A Nanobody on a Mixed Polar and Greasy Strand Surface

A binder that docks onto the face of a β-sheet meets a particular chemical problem. The strands offer a broad, shallow surface on which greasy side chains alternate with small polar ones, and the loops at the edge add their own shapes and charges. A good partner must cover the greasy parts, avoid burying polar groups without compensation, and fit closely with little depth to grip. The case here is a nanobody, a single-domain antibody, facing a nuclear transport factor 2 family protein from Nitrospirota.

The target sequence is: MRERDVQAIGTRRGARVGWRTVFGIVAVAMMAQVSSAPAVVHVLPDMTVTRDSGTVTGGKAVRADPTLQEVLAAFDRAERALEKQDLSSLMQFYAPGYNYHGLHVEDVQRIWGEVFEHYRTLSSTHLFSEMKIVRAEDGLRVELTCTGGLYGADVQSGARITLDSWFQEVHYLVRDRQGWRFLGNRGDAPRSAPFSSSPHHPLF

The starting nanobody sequence is: EVQLVESGGGLVQAGGSLRLSCAASGSISDIVYVGWYRQAPGKQRVVVASIFDNGVTGYSNSVKGRFTISRDNAKNTVYLQMNSLKPEDTAVYYCWLLLFSGEGYWGQGTQVTVSS

A model of the two together, with the target as the first chain:
Amino acid sequence: MRERDVQAIGTRRGARVGWRTVFGIVAVAMMAQVSSAPAVVHVLPDMTVTRDSGTVTGGKAVRADPTLQEVLAAFDRAERALEKQDLSSLMQFYAPGYNYHGLHVEDVQRIWGEVFEHYRTLSSTHLFSEMKIVRAEDGLRVELTCTGGLYGADVQSGARITLDSWFQEVHYLVRDRQGWRFLGNRGDAPRSAPFSSSPHHPLF
Amino acid sequence: EVQLVESGGGLVQAGGSLRLSCAASGSISDIVYVGWYRQAPGKQRVVVASIFDNGVTGYSNSVKGRFTISRDNAKNTVYLQMNSLKPEDTAVYYCWLLLFSGEGYWGQGTQVTVSS
């Protein structure tokens, strides 16, 4: 009984003999239907995109927006790095100027390192409800309203828990030569940090 | 496939209360998120309350302190307790359910009308 059972999903012959010859043994191993990973990134049904030219709401037009597609790809890459616990790749999501209530890139890296030490099977959900595209003197910026959560399994107990969750929090992103980068969040600092080593959430 | 059935809407006087229910049935895998949305006449459908799989809740500023979202996992049912209702709460209320598979589902909606 091993993690390899998950990689055998759908690749076995249709003869899942486990229900006959090995039923007494492998029928219980029909747990091959592993839980799907949480939704990584999802555009909420009523999502809006706002530019200087106006606001578009919902439907295929919003989902086809080229800036939204680039931002979704950046979040998807960050989620892939999170799932692999690839700290170096995950840190590429953050802008060098990242600042959230005094947390900078090096603080975020330290906090993610602690998360990777204590939790496995990490994933997050990001439910986007609004994107504002703003042109600033230093380039294009995005304000992205997000509801979501960060999940993991405690390595000591095996218990799956929600490490953090947020409702309609605004993410700031900036575009540079390497793509869309996370710059910080709007709002007050959390009164209690879920990671206990910092007074602030270094959230996605 | 998942089916959502909303209930509990109706006509109520300002200051009154209603409790909406959203019951999910069918091939339900793990639920990550349930949101209550509302759509007033001529307006966009917007979220008013949400609940995550661990029970953590969120509310829009317009309803915070008046509405309470809750979940009964044994019944796959989510509730929206609406207190101190105002005429501006008049809308069709929808639940939206997101599974960990990434699949999302809408209910058909239930009308709430608050008379002054």
């Amino acid at each position: 009984m091993r993690e390899r059972d998950v990689q055998a999903i759908g690749t076995r012959r249709g003869a899942r003999v486990g229900w006959r010859t090995v039923f007494g043994i492998v029928a219980v191993a029909m747990m091959a239907q592993v839980s799907s990973a949480p939704a990584v990134v999802h555009v909420l049904p009523d999502m809006t995109v706002t530019r200087d030219s106006g606001t578009v709401t919902g439907g295929k037009a919003v989902r086809a927006d080229p800036t939204l597609q680039e931002v979704l790809a950046a979040f998807d890459r960050a989620e892939r790095a999170l799932e692999k616990q690839d700290l170096s790749s995950l840190m590429q999501f953050y802008a060098p100027g990242y600042n959230y209530h005094g947390l900078h890139v090096e603080d975020v890296q330290r906090i993610w390192g602690e998360v990777f030490e204590h939790y496995r099977t990490l994933s997050s959900t990001h439910l986007f409800s609004e994107m504002k595209i703003v042109r600033a003197e230093d380039g294009l910026r995005v304000e992205l309203t997000c509801t979501g959560g960060l999940y993991g399994a405690d390595v000591q107990s095996g218990a799956r828990i929600t490490l953090d969750s947020w409702f309609q929090e605004v993410h700031y992103l900036v575009r540079d030569r390497q793509g869309w980068r996370f710059l910080g969040n709007r709002g007050d600092a959390p009164r209690s940090a879920p990671f206990s080593s910092s007074p602030h959430h270094p959230l996605f | 496939e998942v089916q959502l059935v909303e209930s509990g809407g109706g006509l109520v006087q300002a200051g009154g209360s209603l409790r909406l229910s959203c019951a999910a049935s069918g091939s339900i895998s793990d639920i990550v998120y349930v949101g209550w949305y509302r759509q007033a006449p001529g307006k966009q459908r917007v979220v008013v309350a949400s609940i995550f799989d661990n029970g953590v809740t969120g509310y829009s500023n317009s309803v915070k302190g008046r509405f309470t979202i809750s979940r009964d996992n044994a019944k796959n049912t989510v509730y929206l307790q609406m207190n101190s209702l105002k005429p501006e709460d008049t809308a069709v209320y929808y639940c939206w359910l997101l599974l960990f598979s990434g699949e999302g589902y809408w209910g058909q909606g239930t009308q709430v009308t608050v008379s002054s």

Residues are numbered sequentially along each chain. All structures are modelled, and each effect reported below reflects how favorably a structure prediction model judges the interface; nothing has been measured.

On the target, strand residues T125, L127, T147, G148, G149, Y151, T162, S165, F167 and Q168 form the sheet face, while H42, V43, L44, P45 and D46 form a neighboring loop. In the starting model, the binder's W96 and W106 lie against target P45, with W96 also reaching H42 and L44. Binder Y33 covers L127 and T147, L98 covers H42 and L127, and Y37 rests on D46. From CDR2, the second binding loop, S50 meets F167, F52 meets T147 and G148, and N54 hydrogen-bonds to T162. F100 sits on P38.

The first mutant carries V56A, in CDR2. Scored against the parent sequence, V56A is predicted to be neutral, so the parent sequence stands. Binder V56 only grazes target S165, and A56 has no lasting contact with the target, although the modelled pose moves a little. Trimming a side chain that contributes so little plausibly costs little.

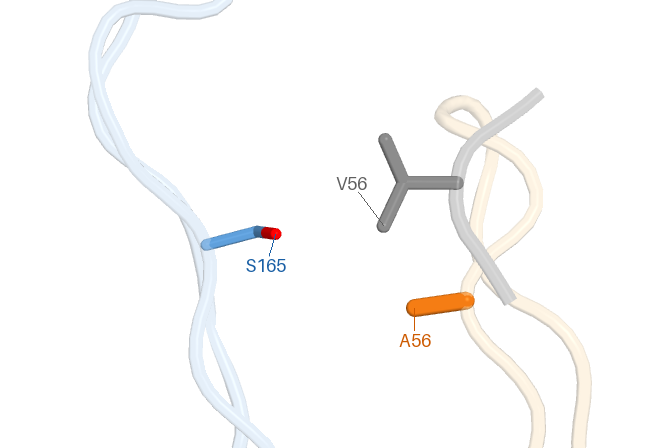
V56A in CDR2 beside target S165, with the old side chain in gray, the new one in orange and the target in blue. Only one of the repeated predictions is pictured each time, with dashes for its possible hydrogen bonds; some don't hold up in repeat predictions, and the text doesn't count them.

The next mutant places a charge in CDR3, the third binding loop: F100R. Binding to the target under F100R is predicted to be preserved, at about the parent's level, and the parent sequence is kept. The aromatic ring of F100 rests on target P38; the longer, positively charged R100 makes only light contact with P38, A39, S123 and Y151. Several weak contacts may roughly stand in for one firmer one, which would suggest that this position does not depend on an aromatic ring.

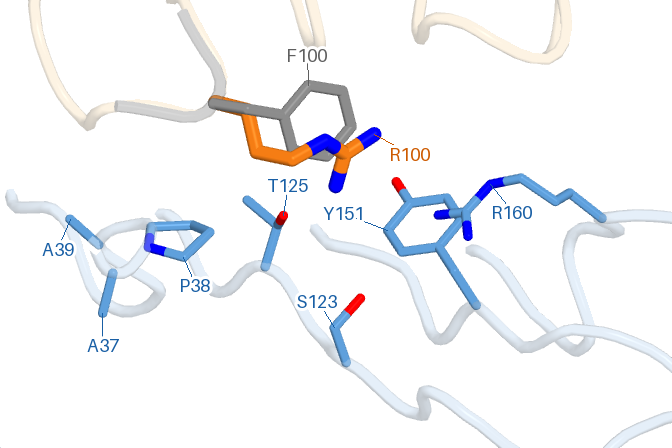
F100R in CDR3, drawn with target residues including P38, A39, S123 and Y151.

As for Y59L, at the far end of CDR2, the binder is predicted to end up binding better, and this mutant becomes the parent sequence. Y59 only brushes target F167, and L59 has no lasting contact at all, so the direct contacts do not explain the gain. What changes is the pose: binder V47 now reaches D46, and F52 gains L127 and F167 while giving up G148. N54 no longer rests against T162. The benefit may therefore come from the resettled loop rather than from leucine itself.

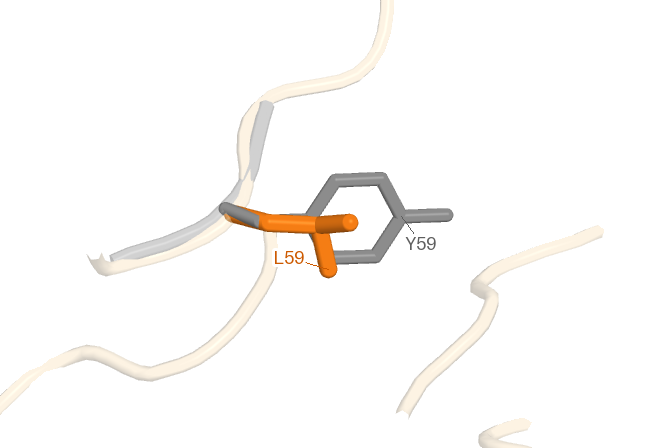
Y59L in CDR2, with the old binder laid onto the new pose and no target residue close enough to be drawn.

Two mutations come together in the next mutant: V32L in CDR1, the first binding loop, and F52L in CDR2. Scored as a pair, V32L and F52L give a predicted gain, and the double mutant becomes the parent sequence. L32 keeps the contact that V32 had with target T125. F52 had spread over L127, T147 and F167, whereas L52 settles on G148 alone. As the pose shifts, N54 hydrogen-bonds to T162 but leaves S165, V56 moves from F167 to S165, and V47 loses D46. A more compact side chain at position 52 may suit the flat glycine surface, but this mutant cannot divide the credit between its two mutations.

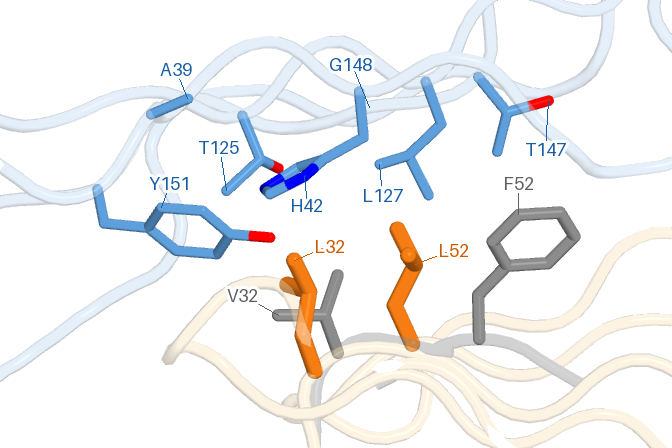
V32L and F52L together, drawn with target residues including T125, L127, T147 and G148.

The mutant L52F puts the aromatic ring back while keeping L32. Binding to the target under L52F is predicted to be badly impaired, and the parent sequence stands. The count of neighbors would suggest the opposite: L52 touches G148, while F52 lies against T125, L127, T147 and G148. Yet the pose shifts, and binder Y33 loses its contact with target L44. The larger ring may gain its own contacts at the expense of the fit around it. In this setting, at least, leucine is clearly the favored residue at position 52.

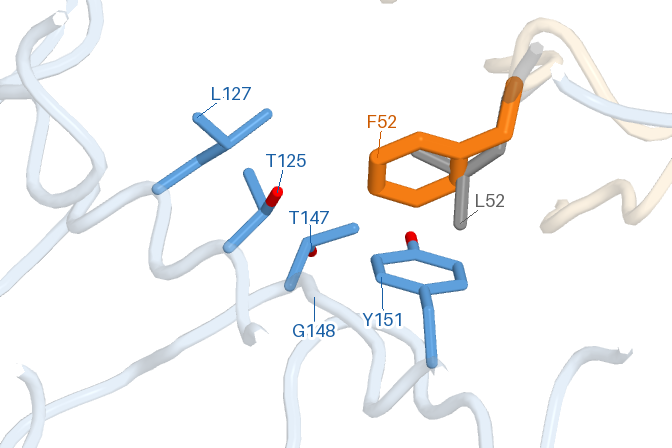
L52F in CDR2, with the old binder laid onto the new pose near target T125, L127, T147 and G148.

Next come D53I and G58I, both in CDR2. As for this pair, the binder is predicted to end up binding far worse, and the parent sequence is kept. In the parent, D53 hydrogen-bonds to target Y151 and forms a salt bridge with R160, while G58 just touches F167. The model does not place the mutant reliably, so its new contacts cannot be read. Isoleucine has no charge with which to answer R160, a likely part of the loss, though the share due to G58I remains unknown.

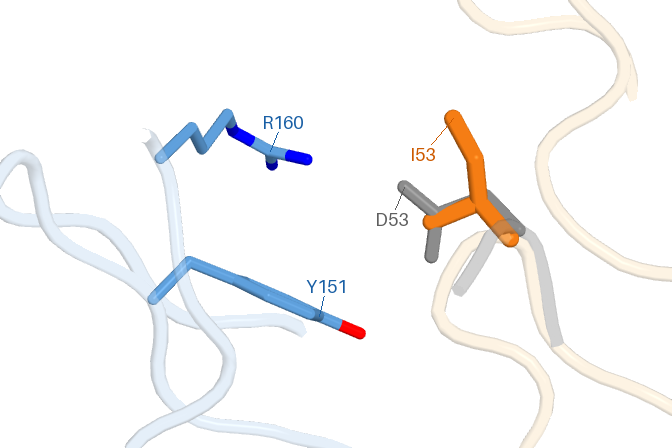
D53I in CDR2, laid onto the earlier design's pose beside target Y151 and R160.

V56A now returns in a changed setting, with L32, L52 and L59 in place. Scored here, V56A is predicted to be a gain, and the mutant becomes the parent sequence. V56 rests on target S165 in this parent, while A56 only skims it, and the pose shifts. The same mutation made no real difference in the starting sequence, so its value depends on its neighbors. One possible reading is that the smaller side chain relieves crowding beside a polar serine; the contacts alone do not show why the mutant improves.

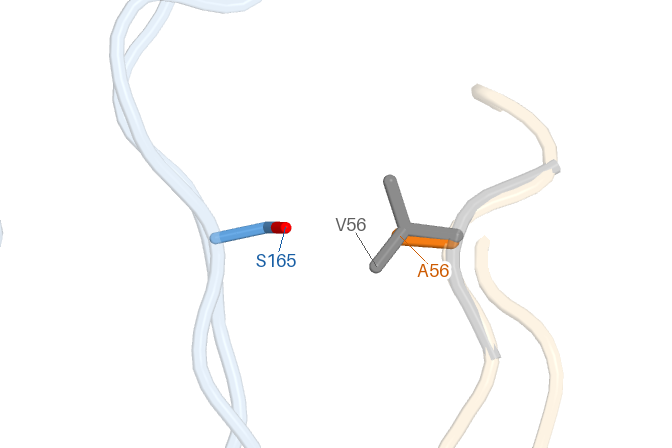
V56A in CDR2, with the old binder laid onto the new pose beside target S165.

The mutant L59Y restores the original tyrosine at position 59. Binding to the target under L59Y is predicted to be preserved, and the parent sequence stands. Both L59 and Y59 meet target F167 only at its edge, though the pose shifts. With so slight a contact, the exchange of leucine for tyrosine seems to matter little in this setting, even though the opposite exchange helped in the starting sequence.

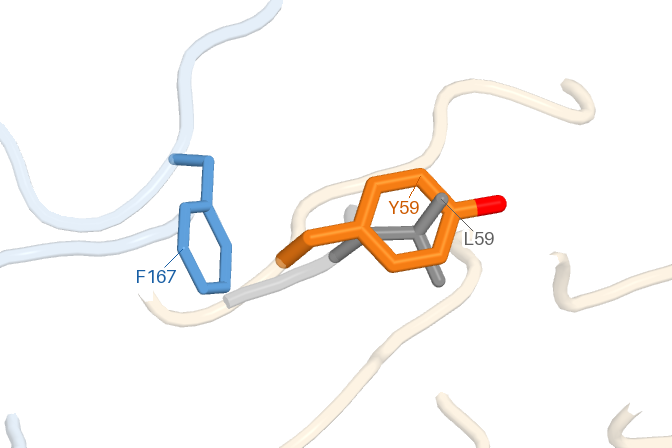
L59Y in CDR2 beside target F167.

As for D30E, in CDR1, the binder is predicted to end up binding about as well as before, and the parent sequence is kept. Neither D30 nor E30 holds a lasting contact with the target. Both carry a negative charge, which may be why the change is tolerated. The pose shifts, and binder Q44 loses a hydrogen bond to target T57, apparently without much cost.

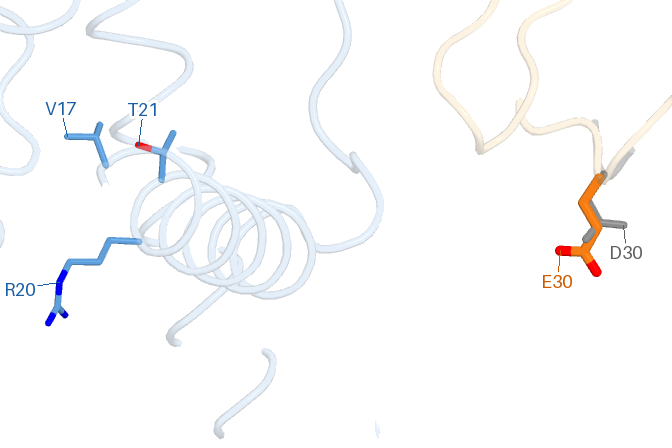
D30E in CDR1, with target V17, R20 and T21 nearby.

The following mutant combines S29G in CDR1 with L99P in CDR3. Scored together, S29G and L99P give a predicted loss, and the parent sequence stands. None of the four side chains, old or new, has a lasting contact with the target, so the contacts do not explain the result. Proline restricts the backbone, and a changed CDR3 shape is one possible cause, but the two mutations are not separated here.

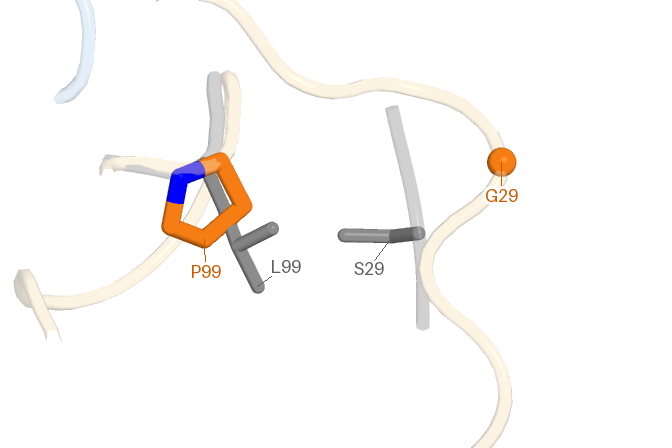
S29G and L99P, with the old binder laid onto the new pose and no target residue close enough to be drawn.

S50V and G58Y both add bulk to CDR2. Binding to the target under this pair is predicted to be severely impaired, and the parent sequence is kept. S50 and G58 each lightly touch target F167; V50 and Y58 both press against it. The pose shifts, D53 gains a hydrogen bond to Y151, and N54 loses its own to T162. More contact with a greasy residue is evidently not enough, and the added bulk around F167 may spoil the fit, though either mutation could be the main culprit.

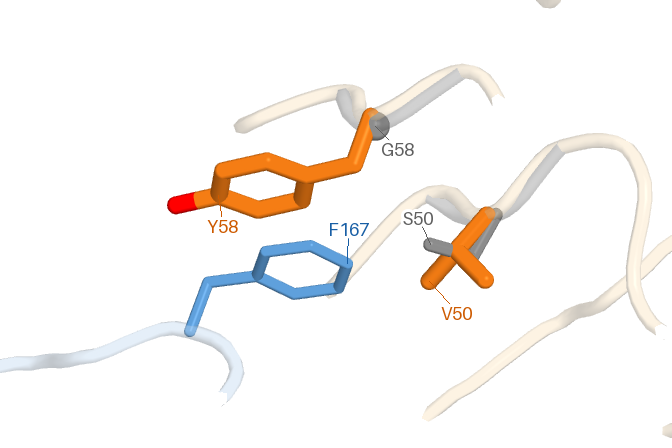
S50V and G58Y in CDR2, with the old binder laid onto the new pose around target F167.

The next mutant joins L59V in CDR2 to L98F in CDR3. As for this pair, the binder is predicted to end up binding worse, and the parent sequence stands. V59 loses the light touch on target F167, while F98 extends the contact of L98 with H42 to V40 and L127. Elsewhere, V47 gains D46, L52 gains T147, and N54 exchanges its hydrogen bond to T162 for one to S165. The larger ring at position 98 may disturb the arrangement around it, but the loss cannot be assigned to one mutation.

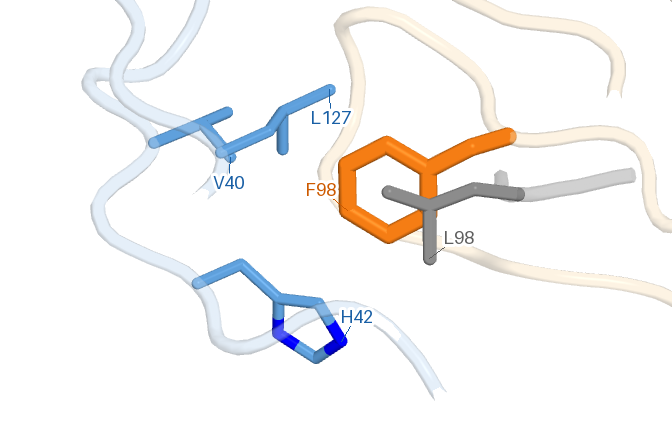
L98F in CDR3 beside target V40, H42 and L127.

D30Q in CDR1 and L59W in CDR2 are tried together. Scored as a pair, D30Q and L59W give a predicted loss, and the parent sequence is kept. Position 30 still has no lasting contact with the target, and W59 meets F167 as lightly as L59 does, although the pose shifts. Glutamine removes the negative charge that D30E retained, and tryptophan adds considerable bulk. Either could contribute, but the contacts do not decide between them.

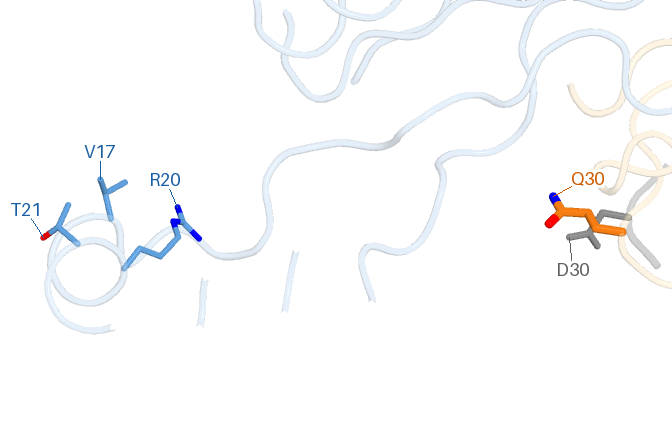
D30Q in CDR1, with target V17, R20 and T21 nearby.

The next mutant carries N54G and L59Y, both in CDR2. Binding to the target under this pair is predicted to be improved, and the mutant becomes the parent sequence. N54 rests on target Y151 and hydrogen-bonds to T162; G54 has only slight contact with either. Y59 touches F167 as lightly as L59 did, and Q44 loses its hydrogen bond to T57. Since L59Y alone is neutral in the same parent, N54G probably accounts for most of the gain, or the two act together. Losing a hydrogen bond does not explain an improvement; perhaps the small glycine allows a better fit in the shifted pose.

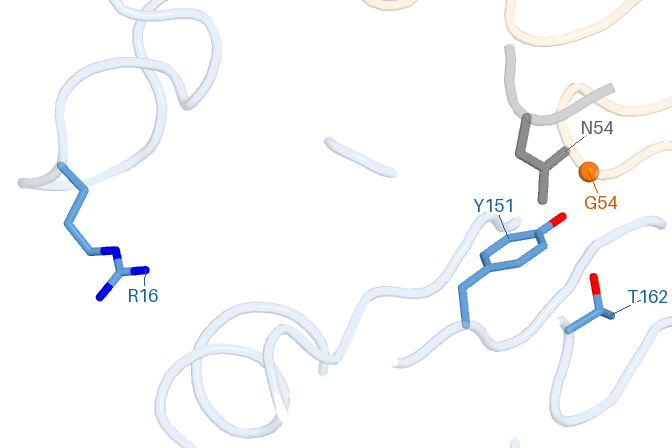
N54G in CDR2 near target R16, Y151 and T162.

As for S29N, in CDR1, the binder is predicted to end up binding about as well as before, and the parent sequence is kept. Neither S29 nor N29 has a lasting contact with the target. Both are polar and uncharged, and exchanging one for the other away from the main contacts would be expected to matter little.

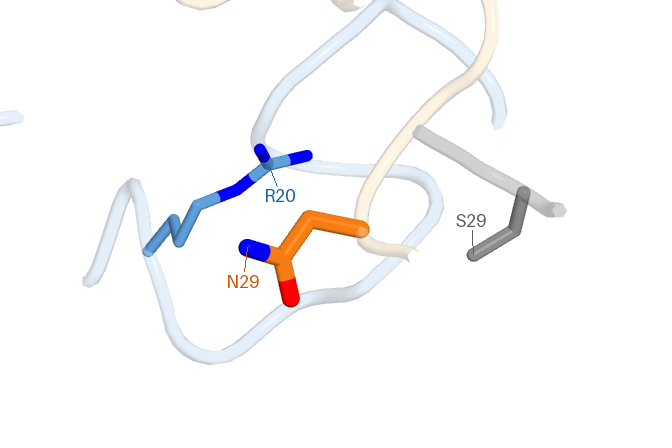
S29N in CDR1, with the old binder laid onto the new pose near target R20.

The best design is therefore the mutant that added N54G and L59Y. It differs from the starting nanobody by V32L, F52L, N54G and V56A, with position 59 back to its original tyrosine, and it is predicted to bind far better than the start.

The final nanobody sequence is: EVQLVESGGGLVQAGGSLRLSCAASGSISDILYVGWYRQAPGKQRVVVASILDGGATGYSNSVKGRFTISRDNAKNTVYLQMNSLKPEDTAVYYCWLLLFSGEGYWGQGTQVTVSS

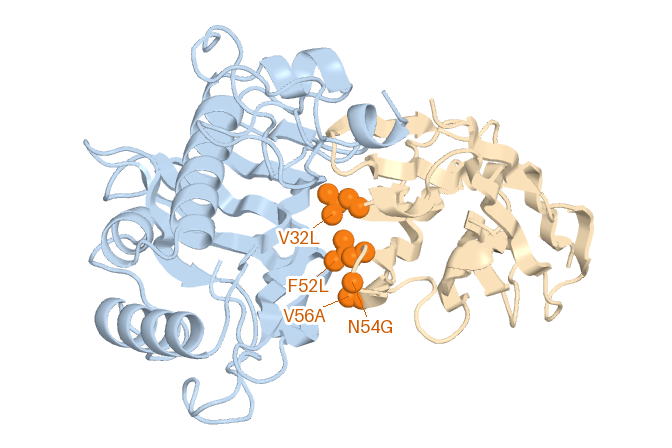
The whole final complex, with the target in pale blue, the binder in pale orange and the side chains that differ from the start shown as orange spheres.

What the predictions favor is a greasy and aromatic core with a slim CDR2 beside it. In the final model, binder W96 and W106 lie against target P45, W96 and Y33 share L44, Y33 also covers L127, and Y37 rests on P45 and D46. These aromatic residues were never mutated, so their importance is inferred from their contacts. Around them, medium-sized greasy side chains appear to serve well: L32 on T125, L52 on G148 and L98 on H42. The case is firmest at position 52, where a return to phenylalanine is predicted to be very costly; phenylalanine at 98 is doubtful, having been tried only alongside L59V.

In the rest of CDR2, small residues are favored at 54 and 56, though the benefit of alanine at 56 appears only once its neighbors have changed. Positions 50 and 58 are best left as serine and glycine, since the bulkier replacements, tried only in pairs, come with large predicted losses. Keeping the acid at D53 is prudent given R160 nearby, although its replacement was never tested alone. Position 59 accepts leucine or tyrosine in the later setting, while valine and tryptophan there appear only in losing pairs. At position 30, a negative charge is the safer choice. The broader lesson is that more contacts do not by themselves mean a better predicted interface: on this shallow surface, added bulk can cost more in fit than it gains in coverage.